Side-chain replacements in a minibinder against a MafI family immunity protein

The binder covers a largely helical, acidic surface of a MafI family immunity protein from Gottfriedia, where aspartates and glutamates surround a patch of small nonpolar residues and a histidine.

Target sequence: MNLNSQIKNIVEGMSELSKNDIQAINELLVHDEWGVALEHLCASLIEDNINISNEQFIEIRNIGEKMKMESSLWEELNYFIR

Starting binder, 63 residues: MDEEFEKLAEEIESVDLSEEALRRVKEKRLEFRRKYGKEKAIELKILFFRKIYIYRQEKLAAA

Folding the sequences together gives this model.
């Protein structure tokens, strides 16, 4: 499964994300802005205090590592795992 | 609200890529979000994270 599909699947599984956030992330994915899409996702989770599962955290971390993004992007999400 | 939005959008696009400048602009974006709601602030969020993403890619390329 490519990174585009992985990010899309994660976002679509997060019912607490606003529809506008989901739509914005999907538009970024259509334009191959995968890094920006992941940045947007992480920021939305933190800013809206959306809790995630340990499995969702691991998926986000794995995607960020595959794109060689800095770990600071997802590290704060550890405080949102429930 | 349109004038405040436009001024902040211009500031985001022109911001220096230093961590201090990006933090200051992030704080302004979050103030806008509190004042006008997250739906109105979503385009500013996209613009801001494009700047952060570019900054991080430039750091990776320099390493």
């Amino acid at each position: 499964m490519n990174l585009n599909s992985q990010i899309k699947n994660i976002v679509e599984g997060m019912s607490e994300l606003s529809k506008n956030d989901i739509q914005a992330i999907n538009e970024l994915l259509v334009h191959d802005e995968w890094g920006v899409a992941l940045e947007h996702l992480c920021a939305s989770l933190i800013e809206d205090n959306i809790n995630i599962s340990n499995e969702q955290f691991i998926e986000i971390r794995n995607i960020g590592e595959k794109m060689k993004m800095e770990s600071s992007l997802w590290e704060e999400l550890n405080y949102f795992i429930r | 609200m349109d004038e405040e939005f436009e001024k902040l959008a211009e500031e985001i696009e022109s911001v220096d890529l230093s961590e201090e400048a990006l933090r200051r602009v992030k704080e302004k974006r979050l103030e806008f979000r509190r004042k006008y709601g997250k739906e109105k602030a979503i385009e500013l969020k996209i613009l801001f994270f494009r700047k952060i993403y570019i900054y991080r890619q430039e750091k990776l390329a320099a390493a």

The binder lays its third helix along this surface, while its second helix reaches target Glu47 and Asp48. Each trial modifies the best design so far, called the reference, and is compared with it. Every structure, gain, loss and unchanged result described here is computed rather than measured.

Trial 1 makes p.Glu39Lys in the third helix, where binder Glu39 only grazes target Asn20. The variant is predicted to bind much more weakly, and its position on the target is uncertain. Added positive charge might seem to suit an acidic surface, and the faint original contact does not explain the loss.

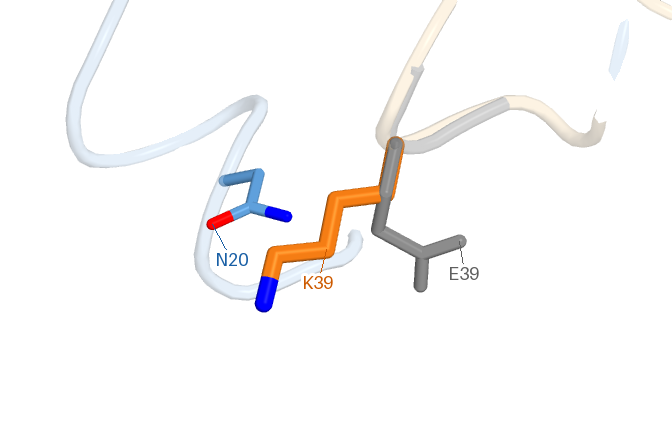
Binder p.Glu39Lys overlaid on the reference pose near target Asn20, with the old side chain gray, the new one orange and target residues blue. The close-ups each come from a single predicted structure, whose polar contacts are dashed; the text goes by what most predictions agree on, which may be fewer bonds.

Trial 2, p.Glu39Leu, puts a nonpolar side chain at the same position on the edge of target Asn20. The predicted effect is strongly negative, with no reliable binding arrangement. Since an uncharged residue also fails, losing the glutamate may matter more than reversing its charge.

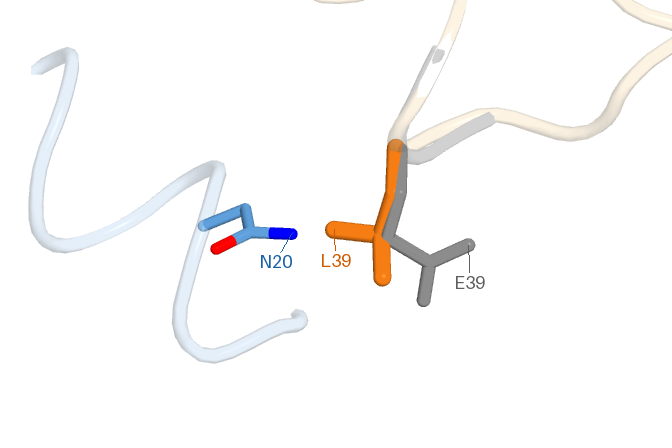
Binder p.Glu39Leu overlaid on the reference pose beside target Asn20.

Trial 3 introduces p.Lys45Glu. This third-helix lysine forms salt bridges with target Asp21 and Glu47, hydrogen-bonds to Ser44 and rests against His40. Predicted affinity is far lower, and the binder cannot be placed with confidence. A carboxylate between those target acids probably turns attraction into repulsion.

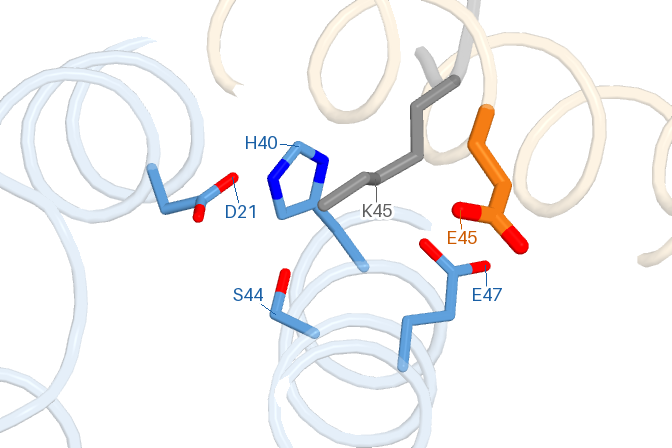
Binder p.Lys45Glu on the reference pose among target Asp21, His40, Ser44 and Glu47.

Trial 4 combines p.Arg29Glu + p.Arg50Asn + p.Arg56Ala. Binder Arg29, in the second helix, pairs with target Glu47; in the third, Arg50 lies against target Val36 and Arg56 pairs with target Glu39. The combination is predicted to be very harmful and yields no dependable complex. Removing so much positive charge plausibly weakens attraction to the target, but no single replacement can be blamed.

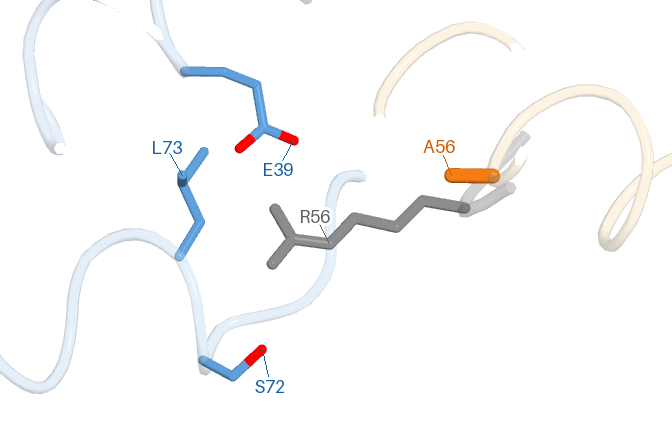
Binder p.Arg56Ala on the reference pose with target Glu39, Ser72 and Leu73.

In trial 5, p.Glu39Phe exchanges the binder glutamate bordering target Asn20 for an aromatic ring. It is predicted to be strongly deleterious, leaving the binding mode unresolved. A larger nonpolar surface apparently cannot supply what the glutamate does.

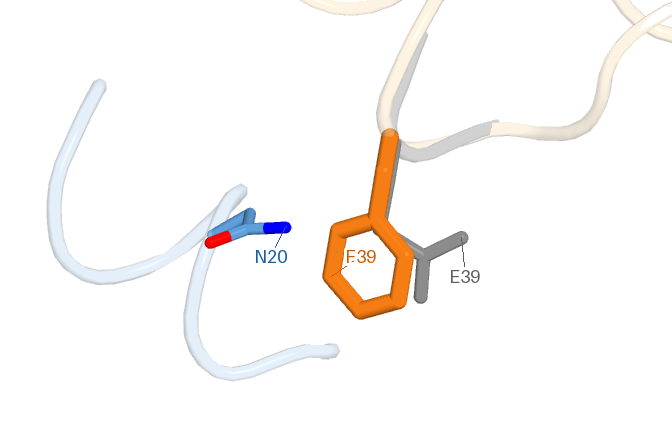
Binder p.Glu39Phe superimposed on the reference pose near target Asn20.

Trial 6, p.Arg50Gly, removes the binder side chain that covers target Val36. The variant is predicted to bind more weakly and has no trustworthy placement. Glycine offers little packing surface and tends to destabilize helices, and either could contribute.

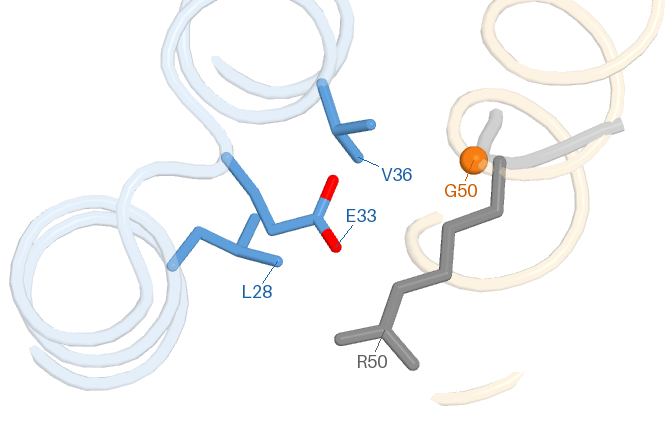
Binder p.Arg50Gly on the reference pose with target Leu28, Glu33 and Val36.

Trial 7 makes p.Glu39Met + p.Arg56Trp + p.Lys59Gln along the third helix. Binder Glu39 brushes target Asn20, binder Arg56 forms a salt bridge with target Glu39, and binder Lys59 has no consistent partner. Predicted affinity is much lower, and no clear complex emerges. Tryptophan cannot preserve the salt bridge, although the earlier trials suggest that losing binder Glu39 could be enough by itself.

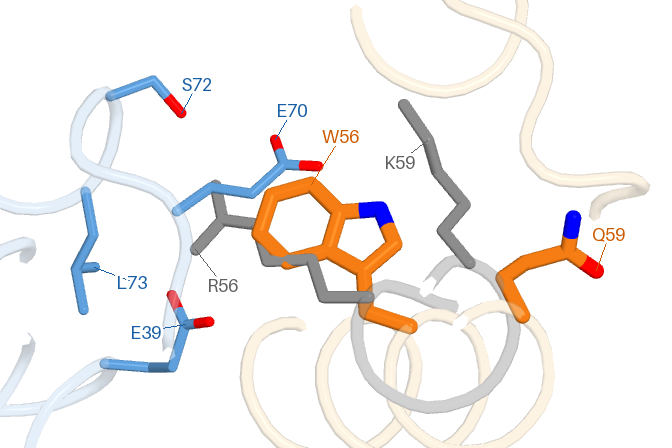
Binder p.Arg56Trp + p.Lys59Gln on the reference pose with target Glu39, Glu70, Ser72 and Leu73.

Trial 8 introduces p.Ile42Gln in the third helix, where the isoleucine sits against target Asn20, Asp21, Ala24 and His40. The variant is predicted to bind much more tightly and becomes the reference. Gln42 stays against target Asn20 and Ala24. Farther along, binder Arg50 gains a salt bridge to target Glu33, binder Tyr53 meets target Glu39, and binder Arg56 hydrogen-bonds to target Ser72. A flexible amide probably suits this mostly polar site better than a branched hydrocarbon, and may let the whole helix settle.

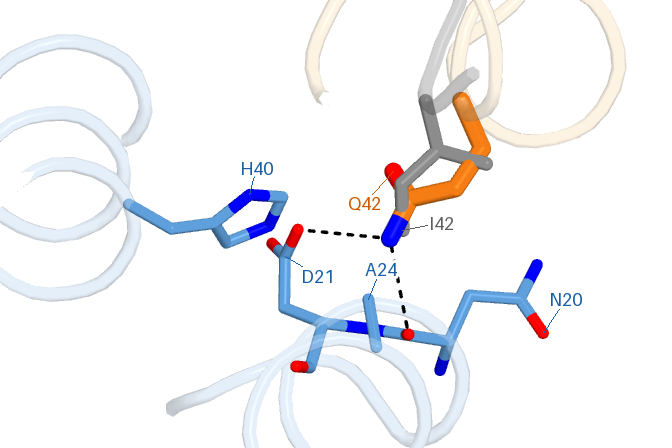
Binder p.Ile42Gln with target Asn20, Asp21, Ala24 and His40.

Trial 9 applies p.Glu39Ile to the new reference, in which binder Glu39 still just reaches target Asn20. The predicted effect is strongly negative. Ile39 makes no lasting contact with the target, a difference that seems too small to account for the result.

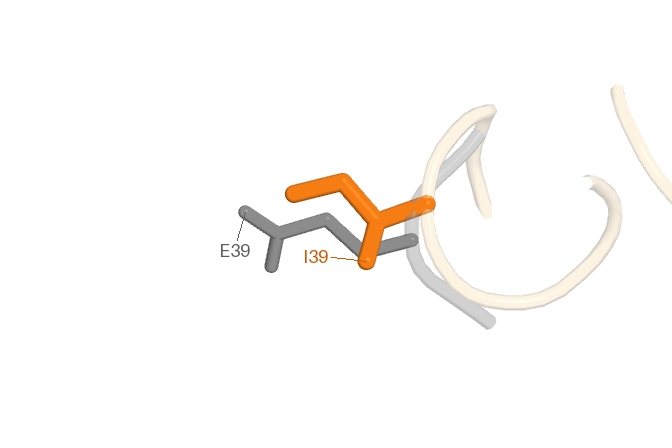
Binder p.Glu39Ile, with the old binder overlaid on the new pose and no target residue close enough to draw.

Trial 10, p.Lys38Asp, reverses the charge of a third-helix residue paired with target Asp48. It is predicted to be neutral and is not kept. Asp38 has no steady partner. Binder Lys45 loses its bridge to target Glu47, binder Phe49 trades target Glu39 for His40, and binder Ile52 picks up target Glu39. The new packing may offset the lost charge pairs.

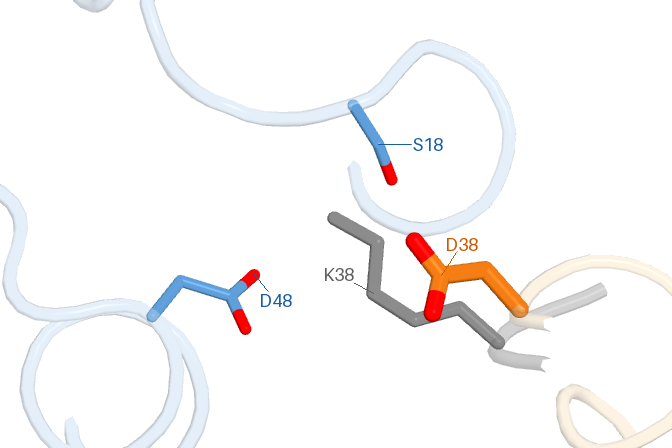
Binder p.Lys38Asp with target Ser18 and Asp48.

Trial 11 makes p.Arg29Tyr at the second-helix arginine that forms a salt bridge with target Glu47. Predicted affinity is about the same, so the reference stands. Tyr29 lies against target Glu47 and hydrogen-bonds to it, which may compensate for the salt bridge. Binder Arg33 gives up its bridge to target Asp48 and leans on Glu47, binder Glu39 settles against target Asn20, and binder Phe49 leaves target Glu39.

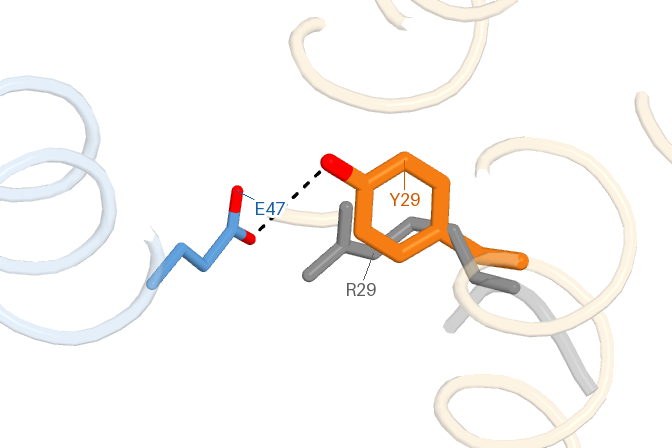
Binder p.Arg29Tyr beside target Glu47.

In trial 12, p.Arg33Lys shortens the second-helix side chain paired with target Asp48 while keeping its charge. This is predicted to be very harmful. Lys33 retains the salt bridge and adds a hydrogen bond to the backbone of target Glu47, while binder Tyr53 loses contact with target Glu39. The local contacts do not explain the loss, though arginine's reach may help position the binder.

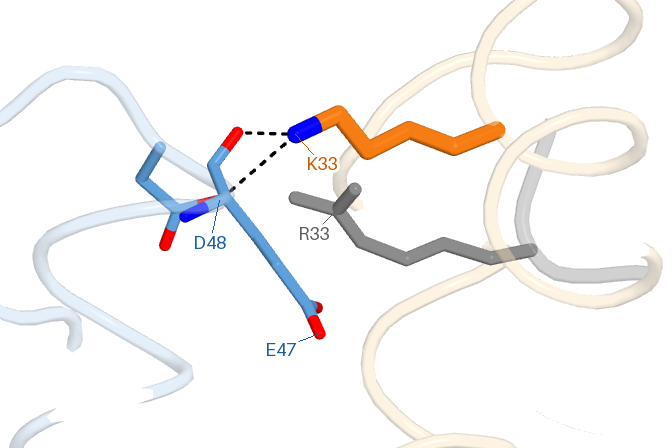
Binder p.Arg33Lys with target Glu47 and Asp48.

Trial 13, p.Glu39Gln, converts the binder acid skimming target Asn20 into an amide of similar size. The variant is predicted to bind far more weakly. Gln39 touches Asn20 just as lightly, while binder Ile52 takes over from Tyr53 against target Glu39. Together with the other replacements here, this suggests that the negative charge matters, perhaps within the binder itself.

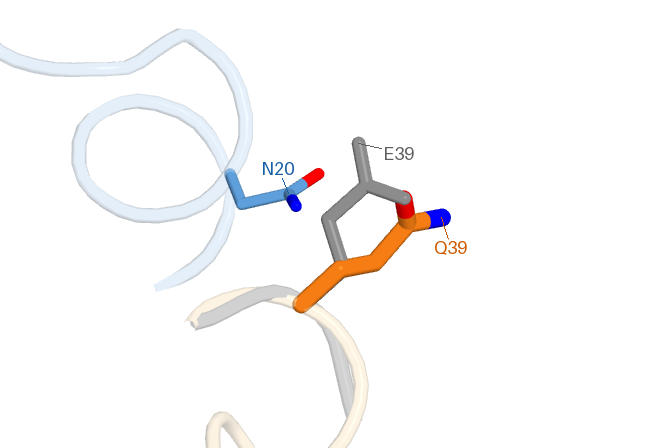
Binder p.Glu39Gln beside target Asn20.

Trial 14 introduces p.Arg56Pro. Binder Arg56 now lies against target Glu39, Glu70 and Leu73, with a salt bridge to that Glu39 and a hydrogen bond to target Ser72. The replacement is predicted to be strongly deleterious, and the bound arrangement becomes uncertain. Proline cannot make those polar interactions and probably distorts the third helix as well.

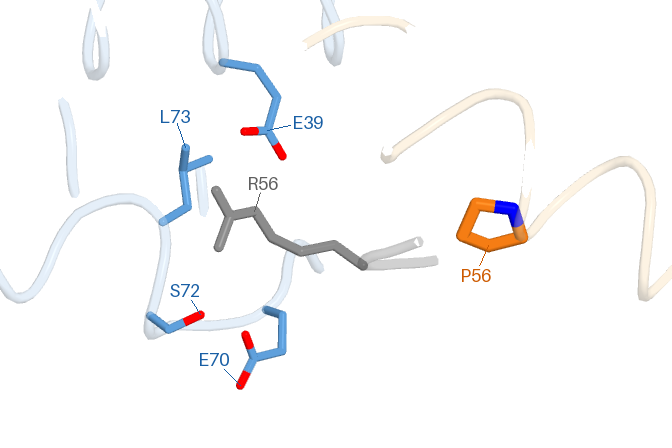
Binder p.Arg56Pro on the reference pose with target Glu39, Glu70, Ser72 and Leu73.

Trial 15, p.Lys38Arg, enlarges the positive group paired with target Asp48. Predicted affinity is much lower. Arg38 keeps that pairing, but binder Arg50 loses its bridge to target Glu33 and binder Tyr53 parts from target Glu39. The bulkier group may shift the helix at the expense of distant contacts.

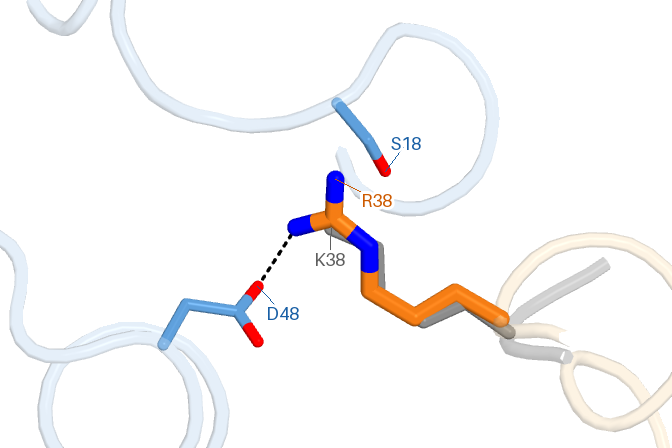
Binder p.Lys38Arg with target Ser18 and Asp48.

Trial 16 makes p.Lys38His, putting a ring in place of the same lysine opposite target Asp48. The predicted effect is strongly negative. His38 rests on target Asn20 without the salt bridge, and binder Phe49 gains contact with target His40. Aspartate also gives up that bridge at no evident cost, so the ring's bulk is a likelier cause.

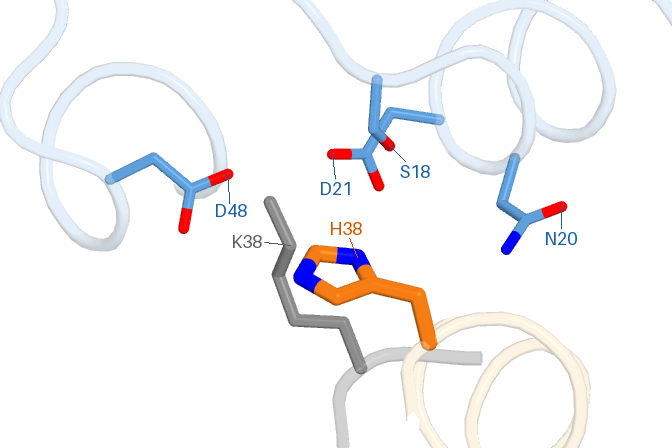
Binder p.Lys38His with target Ser18, Asn20, Asp21 and Asp48.

Trial 17 introduces p.Phe49Leu midway along the third helix, where the phenyl ring lies on target Glu39 and Ala43. It is predicted to be beneficial and joins Gln42 in the reference. Leu49 keeps those contacts and adds target His40, although binder Ile46 loses target Ala24. The smaller aliphatic side chain probably fits more closely against the target helix.

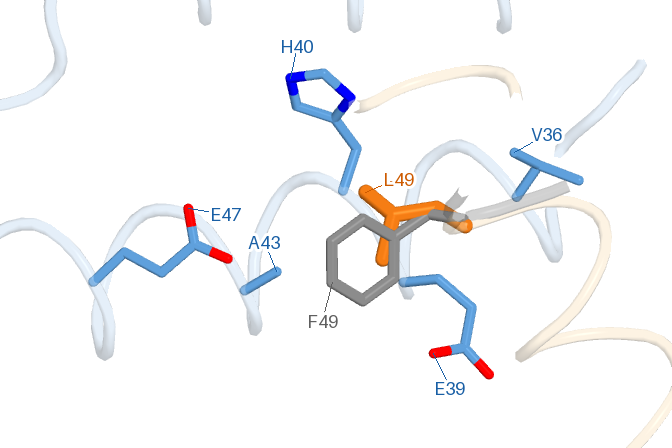
Binder p.Phe49Leu with target Val36, Glu39, His40, Ala43 and Glu47.

Trial 18, p.Leu49His, replaces that leucine on target Glu39, His40 and Ala43 with a polar ring. It is predicted to be harmless but brings no gain, so leucine stays. His49 touches target Glu39 and Ala43 but not His40. Binder Gln42 and Ile46 both gain contact with target Ala24, while Gln42 loses a hydrogen bond to the backbone of target Asn20. These changes may balance, and the position seems to accept some polarity in a residue smaller than phenylalanine.

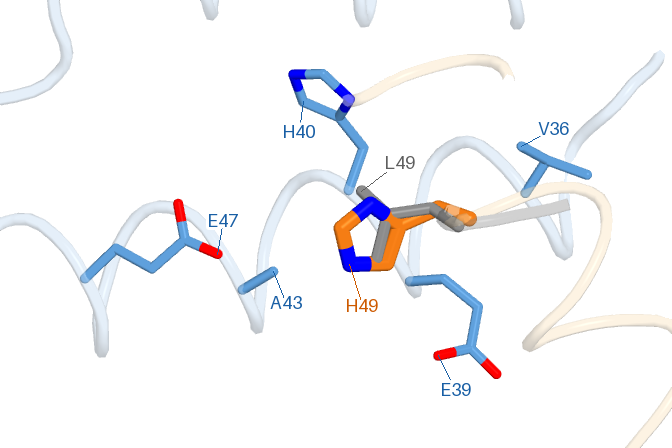
Binder p.Leu49His with target Val36, Glu39, His40, Ala43 and Glu47.

Trial 19 combines p.Lys38Asp + p.Ile52Val + p.Tyr53Arg in the third helix. In this reference, Lys38 hydrogen-bonds to target Ser18 and pairs with Asp21 and Asp48. Binder Ile52 grazes target Glu39, and binder Tyr53 covers target Gly35, Val36, Glu39 and Met69. The variant is predicted to bind more tightly, and all three replacements are kept.

Binder Asp38 hydrogen-bonds to target Ser18 and Asn20 and nestles against the latter, despite the nearby negative charge of target Asp21. Binder Val52 remains marginal, and Arg53 keeps the tyrosine's contacts except target Met69. Binder Gln42 leaves target Asn20 to rest on Ala24 and hydrogen-bond with Asp21 and His40. This polar network may help, as may the charge of Arg53 near target Glu39, but the credit cannot be divided: p.Lys38Asp alone is neutral on an earlier reference, and the other replacements are never isolated.

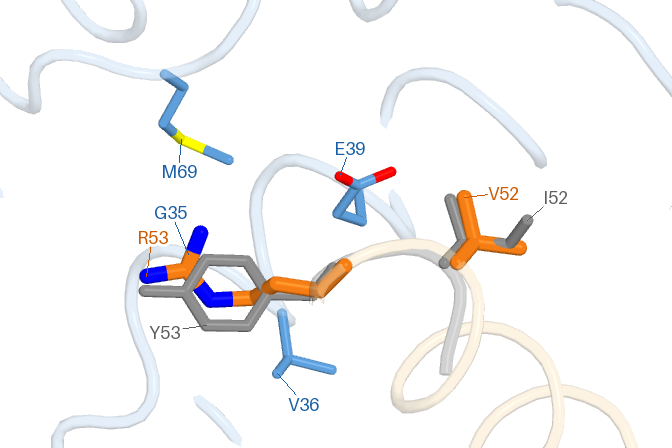
Binder p.Ile52Val + p.Tyr53Arg with target Gly35, Val36, Glu39 and Met69.

The best design overall is that of trial 19, which carries p.Lys38Asp + p.Ile42Gln + p.Phe49Leu + p.Ile52Val + p.Tyr53Arg. Its predicted affinity is far higher than that of the starting binder, and its interface is modelled with confidence.

Final binder sequence: MDEEFEKLAEEIESVDLSEEALRRVKEKRLEFRRKYGDEKAQELKILFLRKVRIYRQEKLAAA

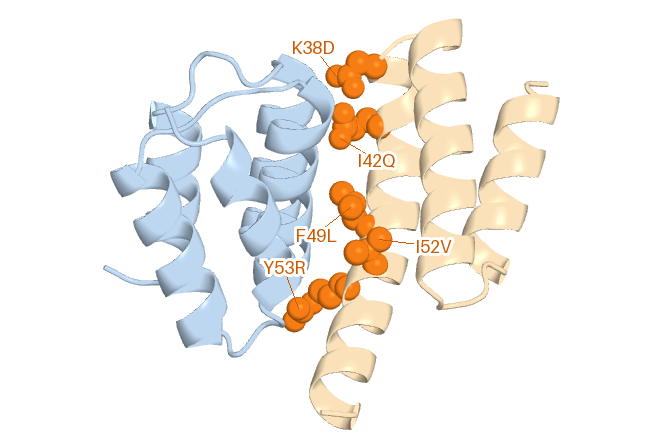
The whole final complex, with the target pale blue, the binder pale orange and side chains that differ from the start as orange spheres.

The predictions favor a binder that meets this target's acids with well-placed positive side chains. Binder Lys45 sits between target Asp21 and Glu47, while binder Arg33, Arg50, Arg56 and Lys59 pair with target Asp48, Glu33, Glu39 and Glu70, respectively. Binder position 29 can engage target Glu47 with either arginine or tyrosine, and binder Leu30 and Leu60 add packing against target Glu47 and Glu70. Between the charge pairs, the best-supported choices are glutamine at binder position 42, facing target Asp21 and His40, and leucine at 49, where histidine is also tolerated. Binder Asp38, Val52 and Arg53 are favored as a set.

Within the binder, the predictions argue against an acid at 45, glycine at 50, proline at 56, arginine or histidine at 38, and removing several interface arginines together. Preserving a salt bridge does not ensure a harmless replacement, as lysine at 33 and arginine at 38 show. They also favor keeping binder Glu39: it hardly contacts the target, yet every replacement tried there is predicted to weaken binding greatly.